# Side-chain recognition between an antibody Fv and a DUF2922 protein

The target is a DUF2922 domain-containing protein from Paenibacillaceae.

Target sequence: MKTLEMIFATSDGGTMRITVSNPKIPIDPAQVTAVMDLVVAKQLFATMSGRIIGKKSARVVDQTATPVSIA

Starting Fv, numbered sequentially along each chain: VH: QVQLVQSGAEVKKPGSSVKVSCKASGGTRTVPLTSWVRQAPGQGLEWMGWILAGVGKTNYAQKFQGRVIITADESSNTAYMELNSLKSEDTAVYYCAKDVRVGTDPRSGVPDFGMVIWGQGTMVTVSS VL: DIVLTQTPLSLPVSLGDQASISCRSSQSLLGEDGNIYLHWYLQKPGQSPKLLIYKVSNRLSGVPDRFSGSGSGTDFTLKISRVEAEDLGVYFCSQERDGGISTFGAGTKLELK

Every structure and every verdict on binding here is a prediction drawn from a computed model of the interface, not a measurement.

## Round 1

The heavy chain changes from V to F at position 31 and G to I at position 114, and predicted affinity increases. Neither new side chain holds a steady contact with the target, so the benefit may be indirect. Heavy P32 takes over target L38 from position 31 and adds target A34, while heavy L52 trades target F45 for V35. Both changes enter the parent sequence.

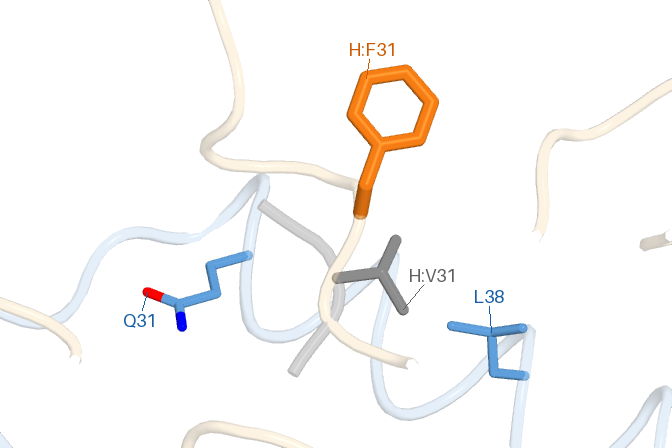
Heavy V to F at position 31 beside target Q31 and L38, with the old side chain gray, the new one orange and target residues blue. In every panel, a dashed line is a polar contact in that particular model; some don't hold up in repeat predictions, and the text doesn't count them.

## Round 2

Heavy L to D at position 33, heavy L to Y at position 52 and light D to E at position 33 are expected to reduce affinity sharply. Heavy L33 lies against target L38, K42 and L44, whereas aspartate only grazes L38, and neighboring heavy P32 loses its hold on the target helix. A new salt bridge from light E33 to target R51 apparently cannot repay the lost nonpolar contact.

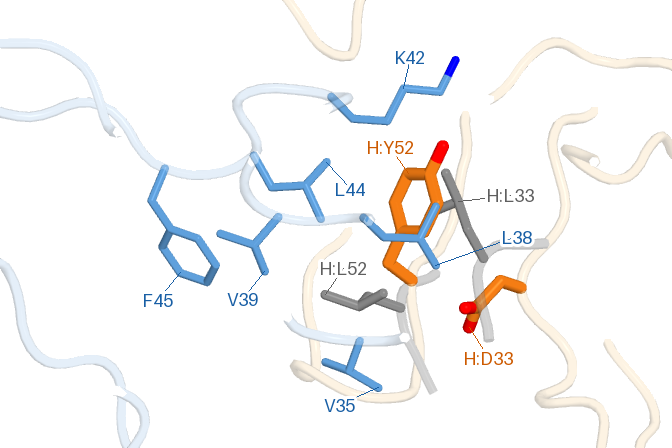
Heavy L to Y at position 52 and L to D at position 33, with target V35, L38, K42 and L44.

## Round 3

With heavy L to M at position 33, heavy L to F at position 52 and light G to L at position 100, predicted binding is much weaker. The methionine misses target L38, the phenylalanine leaves target V35 for V39 and F45, and light L100 reaches target L44. All the new residues are hydrophobic, which suggests that shape matters here as well as polarity.

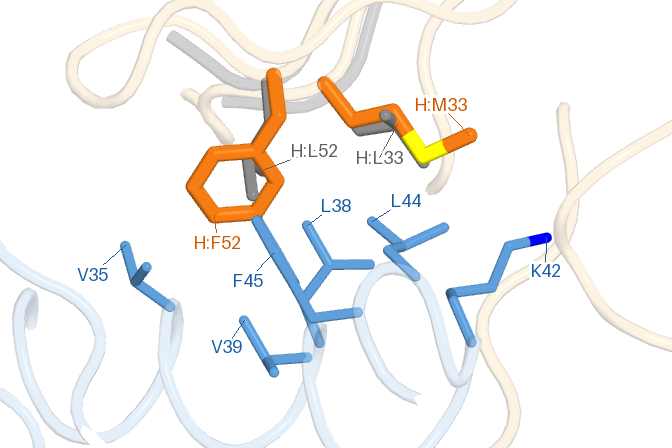
Heavy L to F at position 52 and L to M at position 33 near target L38, L44 and F45, with the old binder overlaid on the new pose.

## Round 4

The heavy chain takes G to M at position 54, D to Y at position 99 and P to M at position 111, a combination predicted to boost binding. Where glycine only brushes target V20, heavy M54 extends from CDR-H2 to target L4, Q31, V32 and V35, plausibly covering a vacant, mostly nonpolar patch. Heavy Y99 stays against target K42 without the aspartate's salt bridge, and heavy M111 meets target D37. The credit cannot be apportioned, and all three changes join the parent sequence.

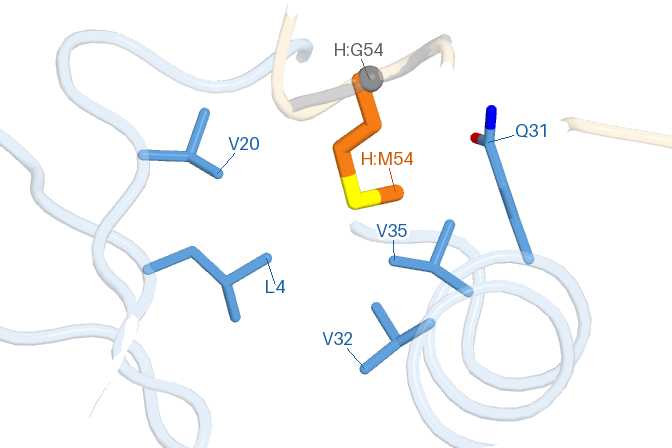
Heavy G to M at position 54, with target L4, V20, Q31, V32 and V35.

## Round 5

Heavy M to L at position 54 and M to V at position 111 leave predicted affinity essentially unchanged. The leucine retains only target V35, the valine keeps target D37, and heavy V55 gains target I18. Methionine's longer reach thus seems either dispensable or offset elsewhere. The parent sequence stays as it is.

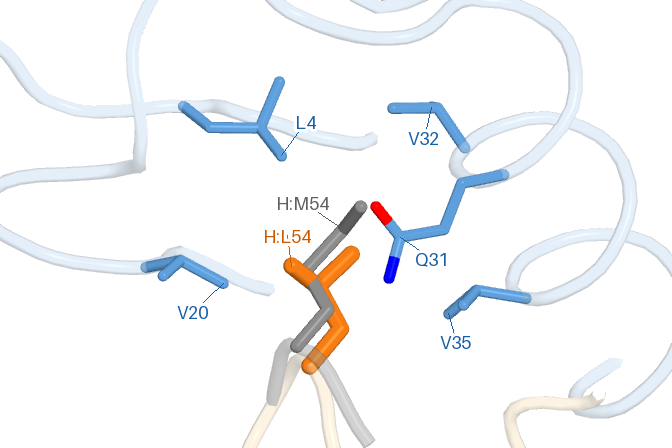
Heavy M to L at position 54, with target L4, Q31, V32 and V35.

## Round 6

A variant with heavy V to P at position 55, heavy F to E at position 113 and light D to N at position 33 scores below the parent sequence. The heavy F113 ring covers target D37, L38 and A41. Glutamate keeps L38 and the backbone hydrogen bond to target K42 but gives up D37 and A41. A carboxylate probably suits this nonpolar and acidic stretch poorly, though the other changes may contribute.

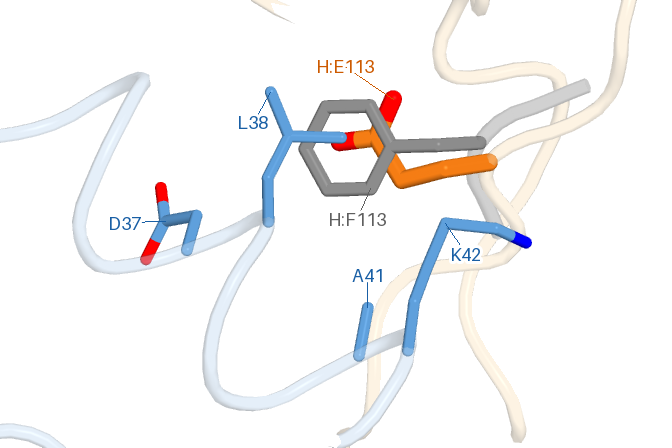
Heavy F to E at position 113, with target D37, L38, A41 and K42.

## Round 7

Heavy M to Y at position 54, K to Y at position 57 and M to T at position 111 are predicted to diminish binding. The tyrosines form hydrogen bonds to the target backbone at D28 and T19, respectively. However, heavy Y54 misses target L4 and V32, heavy T111 misses target D37, and light D98 loses its salt bridge to target R51. These losses seem to outweigh the new bonds.

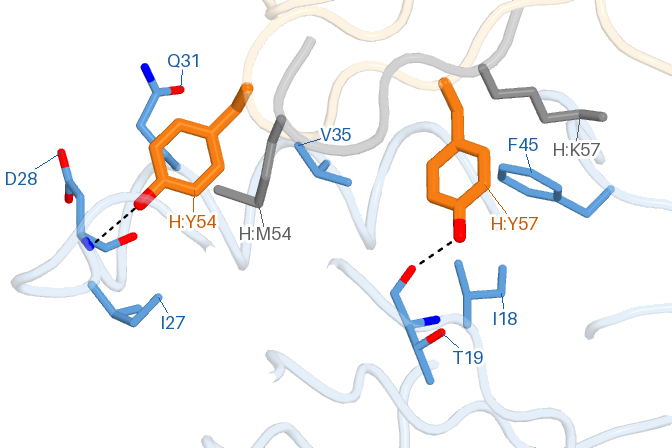
Heavy M to Y at position 54 and K to Y at position 57, with target T19, D28, Q31 and F45.

## Round 8

After heavy L to S at position 33 and F to L at position 113, predicted affinity decreases. Serine loses target K42 and L44 and scarcely reaches L38, while heavy L113 keeps target L38 and A41 but not D37. The smaller side chains cover less of the target, a likely source of the decline.

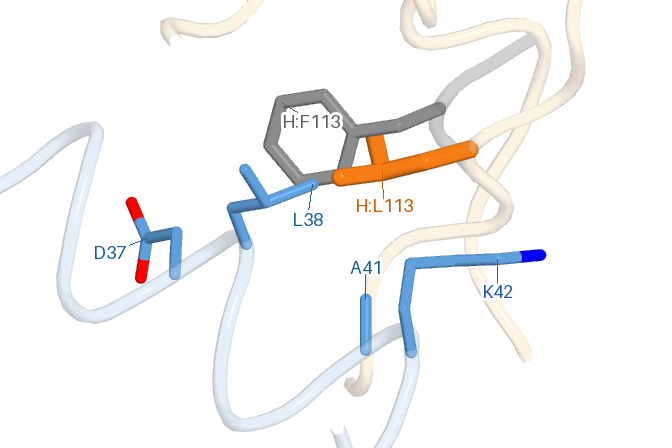
Heavy F to L at position 113, with target D37, L38, A41 and K42.

## Round 9

The heavy chain changes from L to M at position 52, K to S at position 57 and Y to F at position 99, and predicted binding is far weaker. Each new residue keeps its predecessor's partners, and heavy M52 adds target V39. Heavy L33 does slip from target K42, but the contacts do not explain so large a drop.

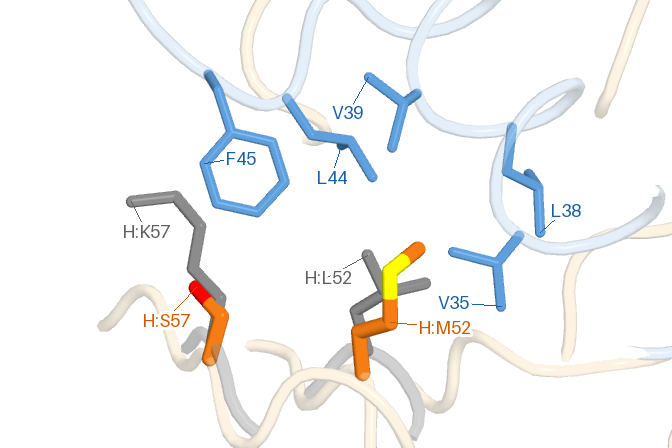
Heavy L to M at position 52 and K to S at position 57, with target V35, V39, L44 and F45.

## Round 10

Heavy T to Q at position 30, V to F at position 55 and F to I at position 113 are expected to reduce affinity. Heavy F55 firms up the valine's glancing contacts with target M6, I18, V20, V35 and F45, and heavy I113 still spans target D37, L38 and A41. Meanwhile heavy P32, L52 and E74 lose target A34, V35 and Q31, respectively, so the added bulk may unsettle neighboring contacts.

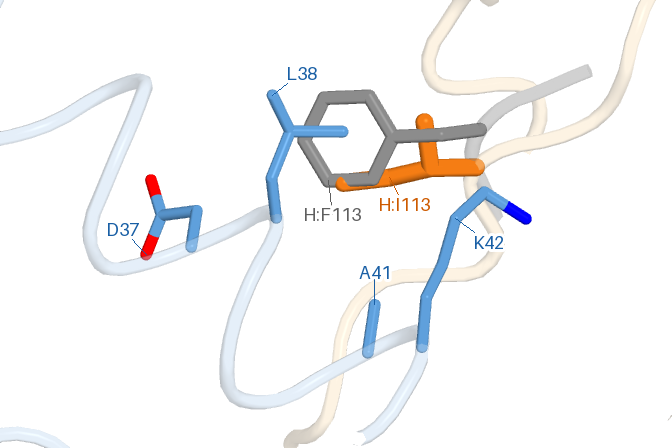
Heavy F to I at position 113, with target D37, L38, A41 and K42.

## Round 11

Combining heavy K to F at position 57, Y to E at position 99 and M to T at position 111 gives a design that scores far below the parent sequence. Heavy F57 keeps target F45, and heavy E99 restores a salt bridge to target K42. That charge pair apparently cannot compensate as heavy T111 loses target D37 and heavy L33 and L52 both lose target L44.

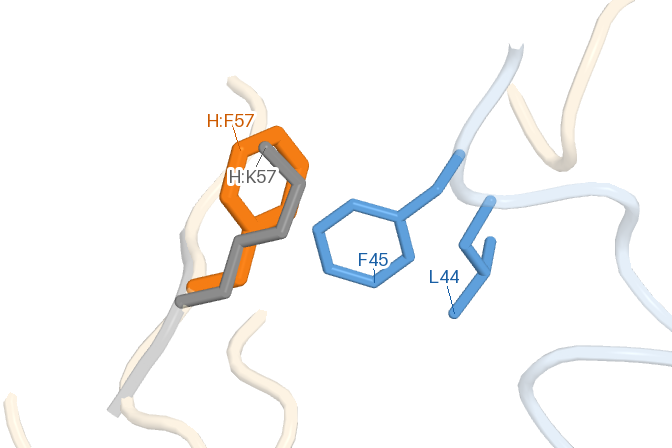
Heavy K to F at position 57, with target L44 and F45.

## Round 12

With heavy L to S at position 33 and L to R at position 52, predicted affinity decreases steeply. The variant cannot be placed reliably on the target, so its contacts are unknown. Both original leucines touch target L44, and a small polar residue paired with a charged one presumably matches that surface badly.

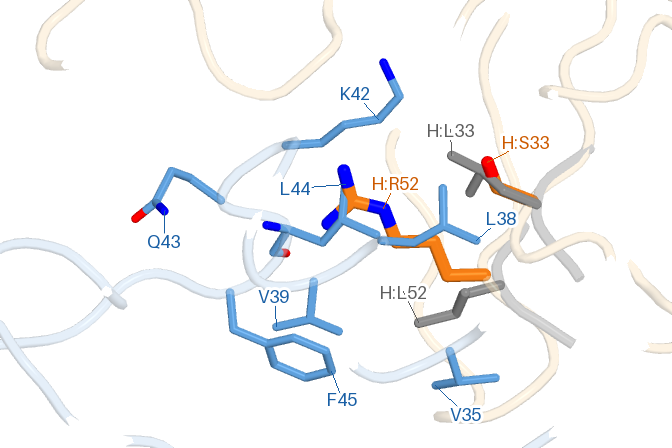
Heavy L to R at position 52 and L to S at position 33 near target V35, L38 and L44, with the variant overlaid on the parent's pose.

## Round 13

Heavy V to T at position 110, heavy F to W at position 113 and light E to D at position 96 are predicted to diminish binding. The tryptophan adds target A34 and light D96 preserves the salt bridge to target K42, but heavy T110 loses target A41. Light D98 and G99 also release target Q43, hinting that CDR-L3 fits less well.

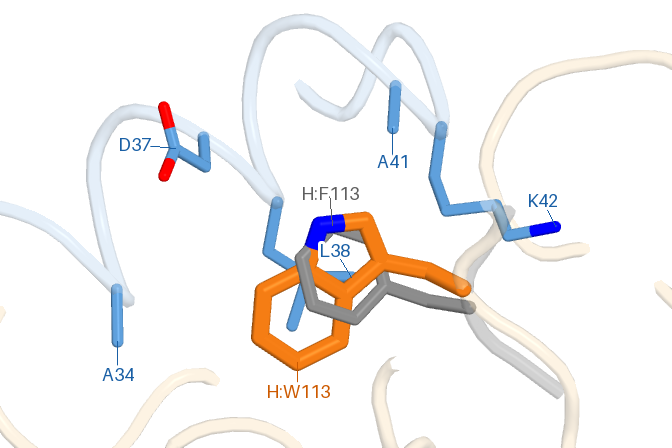
Heavy F to W at position 113, with target A34, D37, L38, A41 and K42.

## Round 14

When heavy T to S at position 30 accompanies light E to Y at position 96 and light G to F at position 99, predicted binding is much weaker. Light Y96 gives up the salt bridge to target K42 and bonds to the backbone of target A41, while light F99 reaches target F45 and A46. Heavy V110 and M111 lose target A41 and D37. Either the missing charge or crowding by the rings could be responsible.

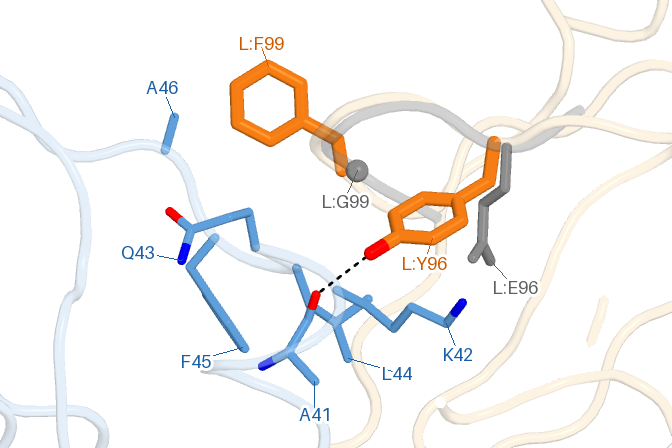
Light G to F at position 99 and E to Y at position 96, with target A41, K42, Q43, F45 and A46.

## Round 15

Heavy V to L at position 55 and light G to E at position 100 are expected to reduce affinity greatly. The leucine sits more snugly than valine among target M6, I18, V20, V35 and F45. The glutamate only skims target Q43 and L44, and heavy L33 and L52 both lose target L44. A charge beside that nonpolar residue may be disruptive, but neither change is tested alone.

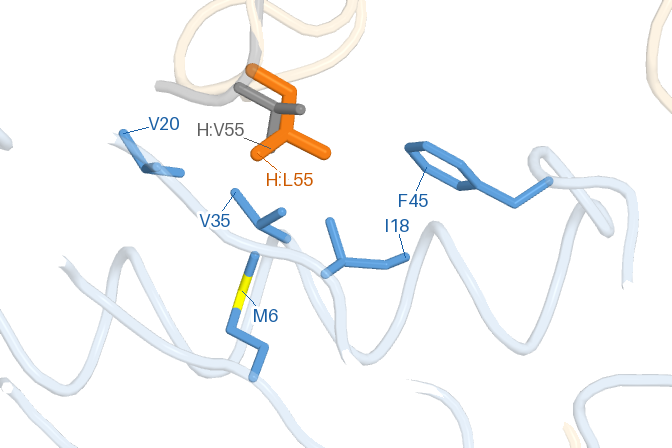
Heavy V to L at position 55, with target M6, I18, V20, V35 and F45.

## Round 16

Following heavy L to E at position 52 and light D to Y at position 33, predicted affinity decreases markedly. Heavy E52 keeps target V35 and L44 and adds L38, probably paying to shed water from its charge among these nonpolar residues. Light Y33 remains peripheral, and light D98 loses its salt bridge to target R51.

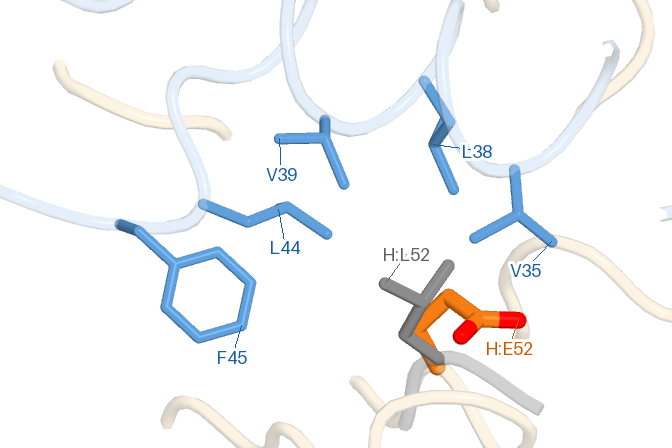
Heavy L to E at position 52, with target V35, L38, V39, L44 and F45.

## What the target asks of a binder

The best design is the parent sequence from round 4, predicted to bind far more strongly than the start. It carries heavy F31, M54, Y99, M111 and I114 with the original light chain.

Final sequence: VH: QVQLVQSGAEVKKPGSSVKVSCKASGGTRTFPLTSWVRQAPGQGLEWMGWILAMVGKTNYAQKFQGRVIITADESSNTAYMELNSLKSEDTAVYYCAKYVRVGTDPRSGVMDFIMVIWGQGTMVTVSS VL: DIVLTQTPLSLPVSLGDQASISCRSSQSLLGEDGNIYLHWYLQKPGQSPKLLIYKVSNRLSGVPDRFSGSGSGTDFTLKISRVEAEDLGVYFCSQERDGGISTFGAGTKLELK

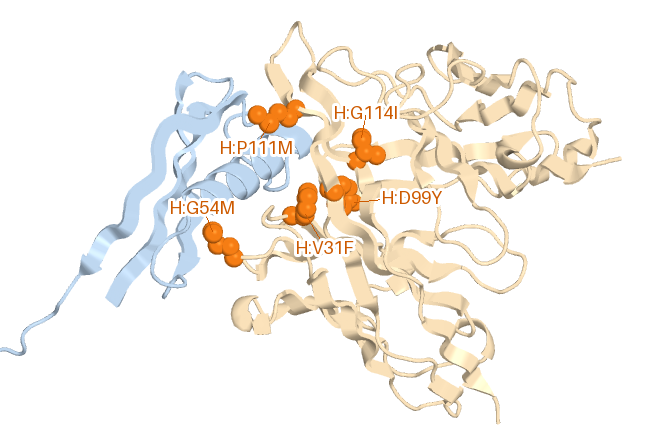
The whole final complex, with the target pale blue, the binder pale orange and side chains that differ from the start as orange spheres.

The predictions favor a closely fitted nonpolar surface over target V35, L38 and L44, supplied by heavy P32, L33, W50 and L52. Every variant that replaces either leucine scores below its parent, although always in company with other changes. Heavy position 54 appears to suit methionine or leucine against target V35. Along the helix, the favored design has heavy V110 on target A41, methionine at heavy 111 on target D37 (valine appears tolerated), and phenylalanine at heavy 113 across target D37, L38 and A41.

The favored polar contacts surround this core. Target K42 lies against heavy Y99, pairs with the acid of light E96 and forms a backbone hydrogen bond with light G99, while acidic light E32 and D98 meet target R51.

The predictions argue against polar or charged residues at heavy 33 and 52, added bulk at heavy 55, and large or charged replacements for the glycines at light 99 and 100. They favor preserving the fit around target L38, K42 and L44 over collecting new contacts at its expense.